# An antibody Fv against a Sel1 repeat family protein

The starting design was an antibody Fv that sat against the helices of a Sel1 repeat family protein from Alphaproteobacteria.

Target sequence: MSVAAAEMVGSADDLFRLGINFSVGRTGRADLVEAHKWFNLAAQRGSRSAILHREEIASELSAGEIARALRAAREWIATH

Starting heavy (HC) and light (LC) variable domains: VH: EVQLVESGGGLVQPGGSLRLSCAASGFTFSRYFMTWVRQAPGKGLEWVSVIYDEEDIYYADSVKGRFTISRHNSKNTLFLQMNSLRAEDTAVYYCARLTDWLGIDVWGQGTTVTVSS VL: DIQMTQSPSSLSASVGDRVTITCRASQSITNFLNWYQQKPGKAPKLLIFATDLLQTGAPSRFSGSGSGTDFTLTISSLQPEDFATYYCQQNNNGLGFTFGQGTKLEIK

Numbering runs sequentially along each chain. HC F33 rested on target I66, A67 and L70, while HC D53 and D56 formed salt bridges with target R71. HC W101 lay against target I51 and R54. LC T30 and F32 met target Q44, and LC D52 paired with target R48.

All structures and effects here came from computational prediction, and real binding may differ.

## CDR-H2 and CDR-L1

After HC Y52Q, the binder showed a large predicted gain in affinity over the starting design. Tyrosine had only grazed target A67 and R74, whereas glutamine packed against A67. HC D53 and D56 also settled onto target G64 and A67, respectively, and HC D100 gained a hydrogen bond to target H36. The slimmer side chain may have let the loop sit closer. This mutant became the parent sequence.

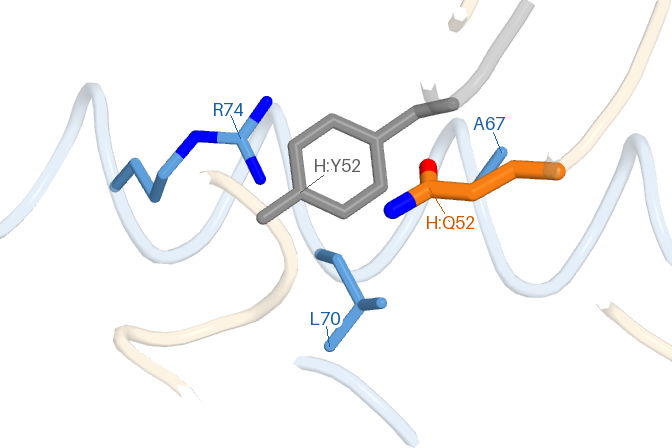
HC Y52Q beside target A67, L70 and R74, with the old side chain gray, the new one orange and target residues blue. These views use one predicted model apiece and draw its polar contacts as dashes; the description keeps to bonds found in a majority of the models.

HC D53L greatly weakened predicted binding. Aspartate had lain against target G64, but with leucine the complex could not be placed reliably. A bulkier, nonpolar group may fit poorly there.

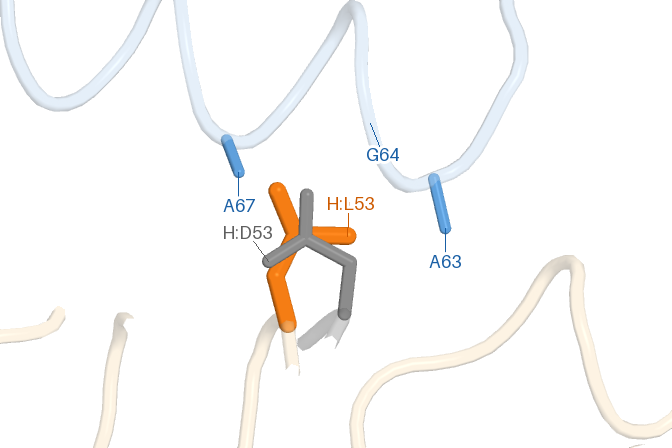
HC D53L with target A63, G64 and A67.

HC D56E together with LC N31M was computed to bind more tightly. Glutamate kept aspartate's contact with target A67 and its salt bridge to target R71. Methionine reached target Q44, where asparagine had made no lasting contact. Their separate contributions were unknown, and both joined the parent sequence.

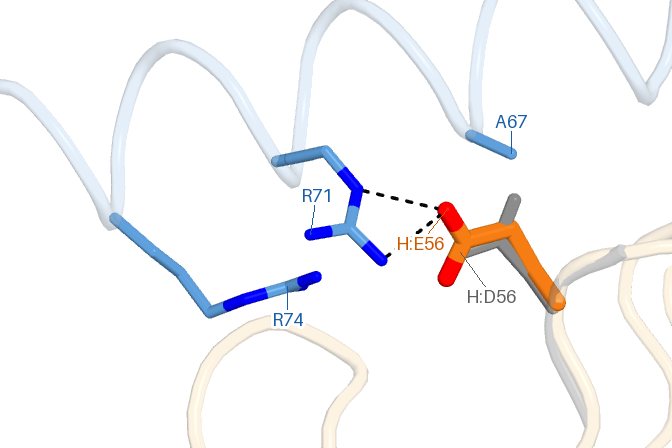
HC D56E with target A67, R71 and R74.

For the HC Q52Y mutant, binding was expected to be much weaker than the parent's. The restored tyrosine gave up target A67 and only brushed target R74. Despite new contacts elsewhere, HC D53 left target G64 and HC E56 left target A67, again suggesting that the ring held the loop away.

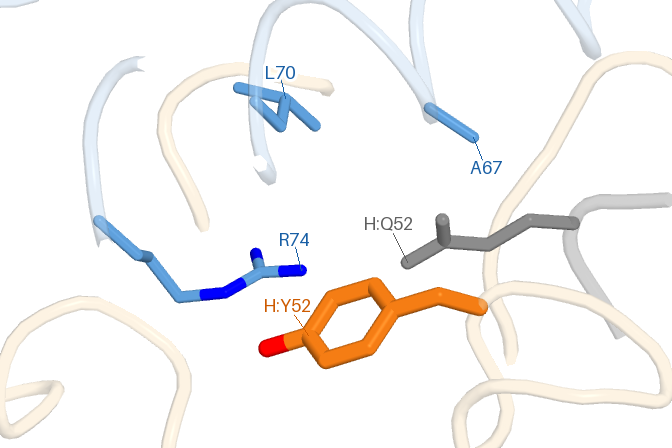
HC Q52Y with target A67, L70 and R74.

## CDR-L2 and CDR-H2

LC L53I brought a predicted gain in affinity over the parent sequence. Both isomers packed against target I51, but LC F49 now also touched target E55. Isoleucine branches nearer the backbone, which may have subtly adjusted the fit. The substitution was carried forward.

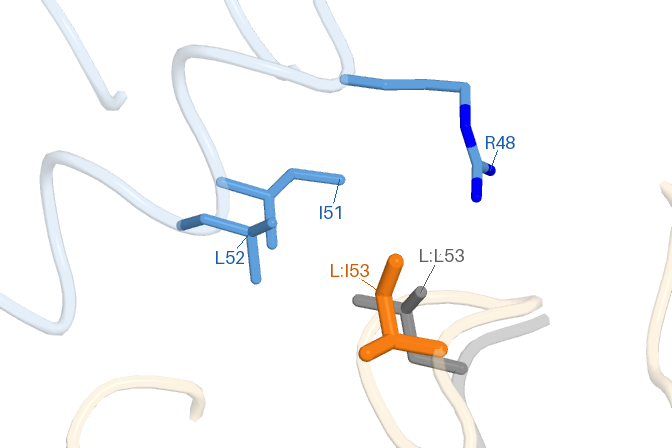
LC L53I with target R48, I51 and L52.

HC Q52V sharply weakened modelled binding. Valine kept glutamine's contact with target A67 and added target A63, yet HC D53, E56 and D100 lost their packing against target G64, A67 and E55, respectively. Being smaller than tyrosine was apparently not enough, and glutamine's flexibility or polarity may have mattered.

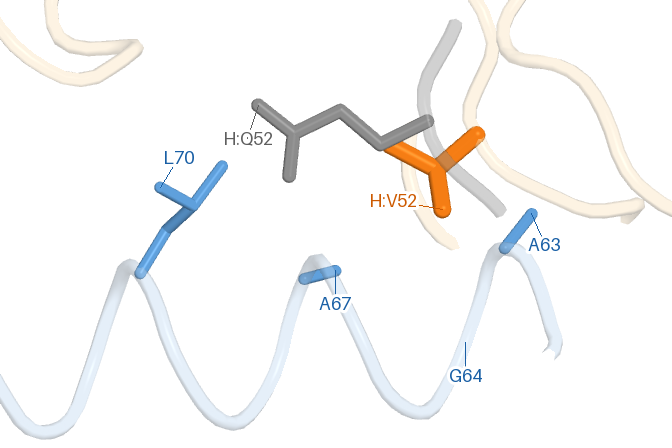
HC Q52V with target A63, G64, A67 and L70.

The computed result for LC A50R was far weaker binding. Alanine had nestled against target I51, whereas arginine put a positive charge near target R48. HC W101 also lost its hydrogen bond to the target I51 backbone. Repulsion and crowding were both plausible causes.

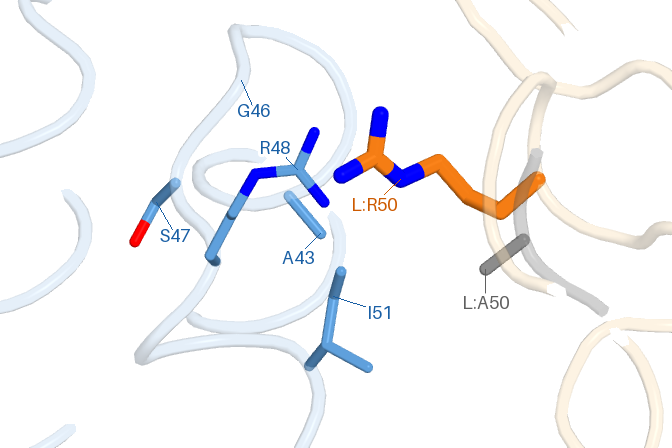
LC A50R with target A43, G46, S47, R48 and I51.

## CDR-H1 and the light-chain contacts

With HC R31T, the expected binding fell far below the parent's. Arginine had hydrogen-bonded to the backbone of target S59, while threonine merely skimmed target L61, S62 and A63. It was probably too short to preserve that bond.

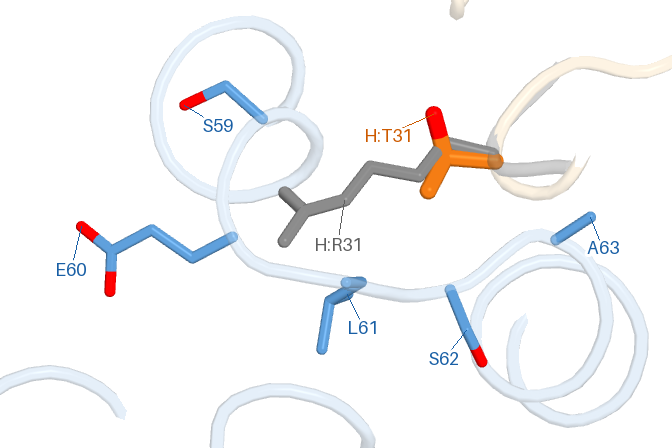
HC R31T with target residues S59 through A63.

After LC I53L plus LC L95R, the binder showed a large predicted loss in affinity. Position 53 still touched target I51, though it had reverted to the less favored isomer. R95 retained leucine's contact with target R74 but brought like charges together, and LC M31 lost target Q44. Repulsion may have added to the cost of the reversion, but L95R was not tried alone.

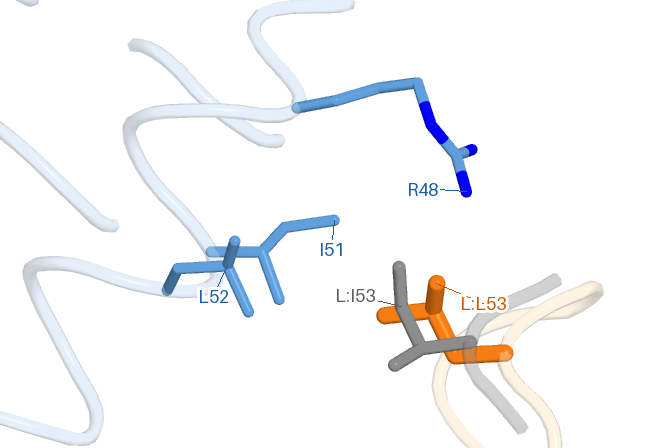
LC I53L with target R48, I51 and L52.

HC Y32F left predicted binding essentially unchanged. Either ring made only glancing contact with target A63, so the hydroxyl seemed to contribute little. The parent sequence kept tyrosine.

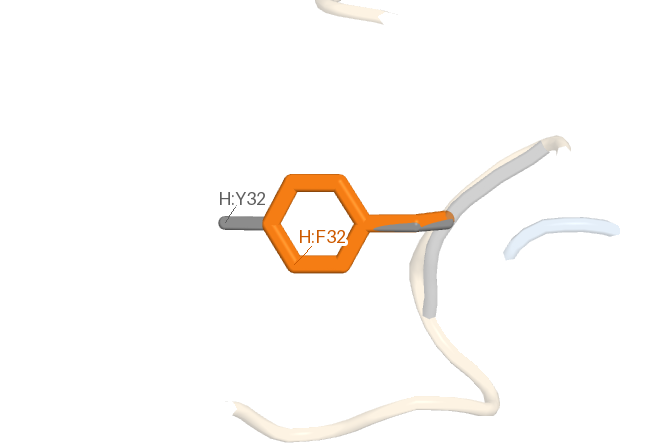
HC Y32F, with no target residue near enough to be drawn.

For HC F33E, the computation gave much weaker binding. Phenylalanine had covered target A63, I66, A67 and L70, and the glutamate mutant had no dependable bound arrangement. A carboxylate is costly to bury and was probably a poor partner for this hydrophobic patch.

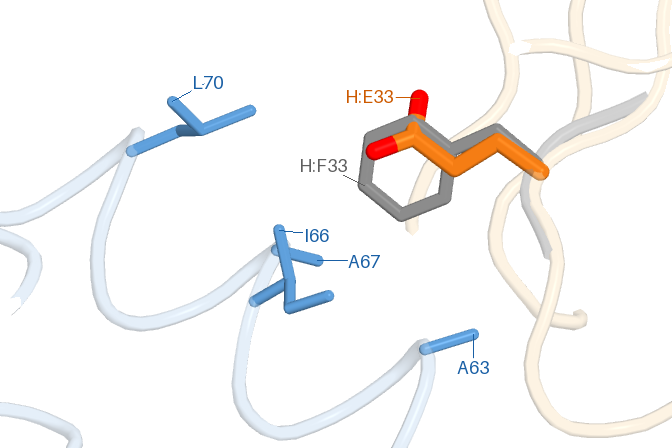
HC F33E laid onto the parent's pose, with target A63, I66, A67 and L70.

The HC R31Q mutant was expected to bind on par with the parent. Glutamine preserved the hydrogen bond to the target S59 backbone, and HC S30 gained a backbone-to-backbone bond with target A63. Set beside threonine, this suggested that reach and hydrogen bonding mattered more than charge. Arginine stayed in the parent sequence.

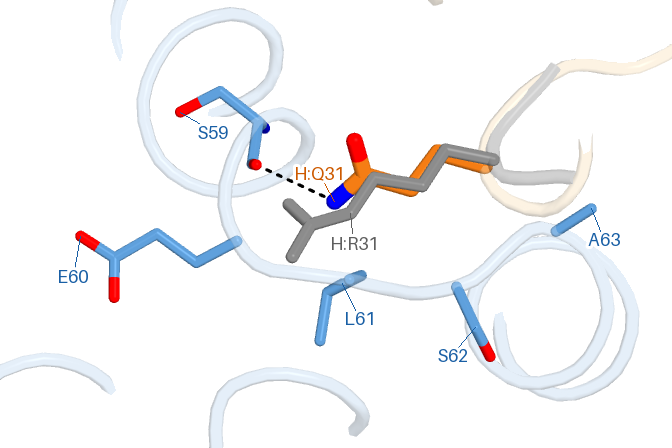
HC R31Q with target residues S59 through A63.

## The CDR3 and CDR1 loops

LC N93R produced a steep predicted drop in affinity. Asparagine had hydrogen-bonded to target N40, packed against target R74 and formed a backbone hydrogen bond with it. The mutant's placement was uncertain, but a long, positive side chain beside R74 was likely unwelcome.

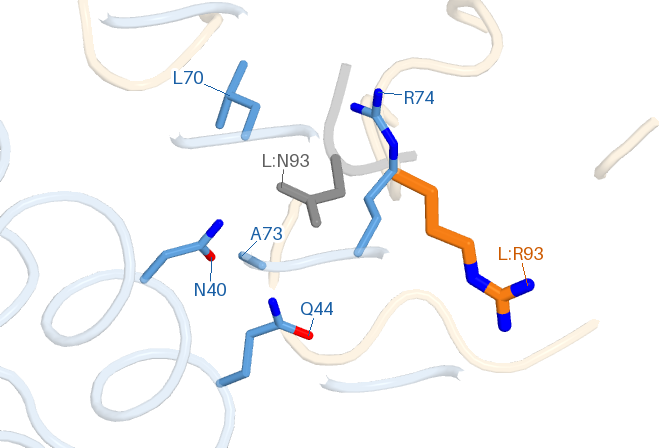
LC N93R laid onto the parent's pose, with target N40, Q44, L70, A73 and R74.

HC D100N weakened modelled binding. Asparagine kept the hydrogen bond to target H36, the backbone bond to target R54 and the contact with target A58. It lost the R54 salt bridge and the packing against target E55. Since the two side chains are similar in shape, the missing charge was the likeliest explanation.

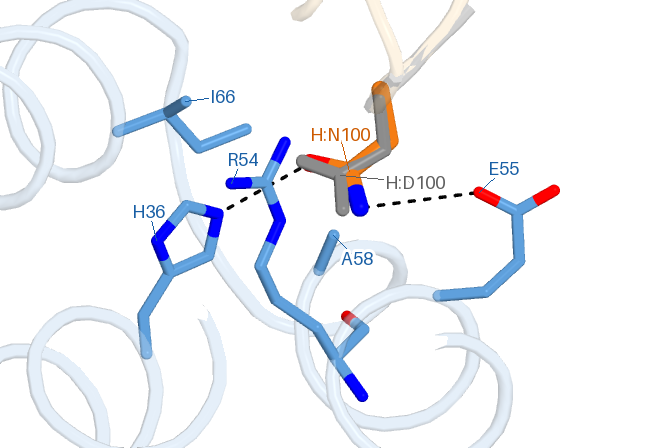
HC D100N with target H36, R54, E55, A58 and I66.

HC R31K combined with LC F32D was computed to bind far more weakly. Lysine retained the hydrogen bond to the target S59 backbone and added one to target L61. Aspartate scarcely reached target Q44, where phenylalanine had packed, and LC M31 lost target A43 and I51. The lost LC packing offered a possible explanation, although neither substitution was isolated.

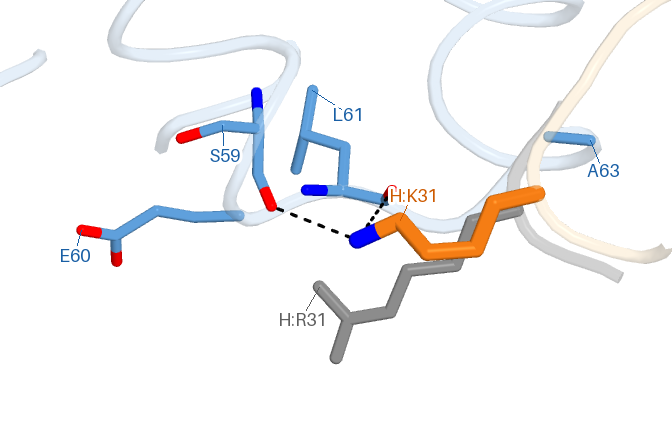
HC R31K with target S59, E60, L61 and A63.

## The interface as a whole

The best design carried HC Y52Q, HC D56E, LC N31M and LC L53I. It was predicted to bind far better than the start, with a confidently modelled interface.

Final sequence: VH: EVQLVESGGGLVQPGGSLRLSCAASGFTFSRYFMTWVRQAPGKGLEWVSVIQDEEEIYYADSVKGRFTISRHNSKNTLFLQMNSLRAEDTAVYYCARLTDWLGIDVWGQGTTVTVSS VL: DIQMTQSPSSLSASVGDRVTITCRASQSITMFLNWYQQKPGKAPKLLIFATDILQTGAPSRFSGSGSGTDFTLTISSLQPEDFATYYCQQNNNGLGFTFGQGTKLEIK

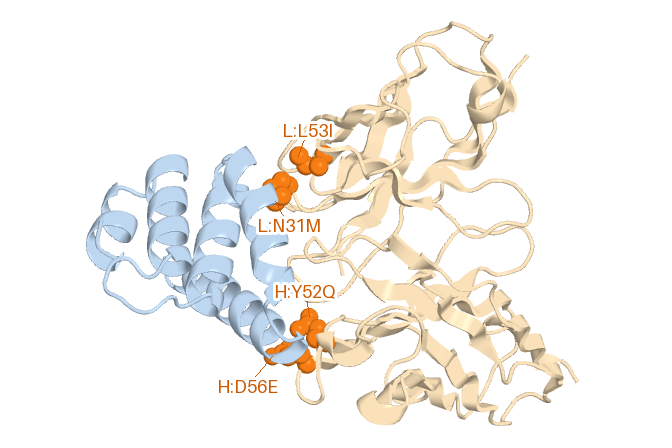
The final complex, with the target pale blue, the binder pale orange and side chains that differ from the start as orange spheres.

Along the target helix around A67, the predictions favored hydrophobic cover from HC F33, glutamine at HC 52 and aspartate at HC 53. Acidic HC E56 complemented target R71 and R74, and HC 100 did better with a negative charge facing target R54. HC 31 suited a long hydrogen-bond donor reaching the target S59 backbone, and LC 93 a compact amide beside target N40.

Around target I51, the favored design used nonpolar packing from HC W101 and LC M31, A50 and I53, with LC F32 on target Q44 and LC D52 paired with target R48. HC W101 and LC D52 were never varied, so their importance rested on contacts alone.

The predictions argued against tyrosine or valine at HC 52, leucine at HC 53, threonine at HC 31, glutamate on the target's hydrophobic patch, and added arginines beside target R48 or R74.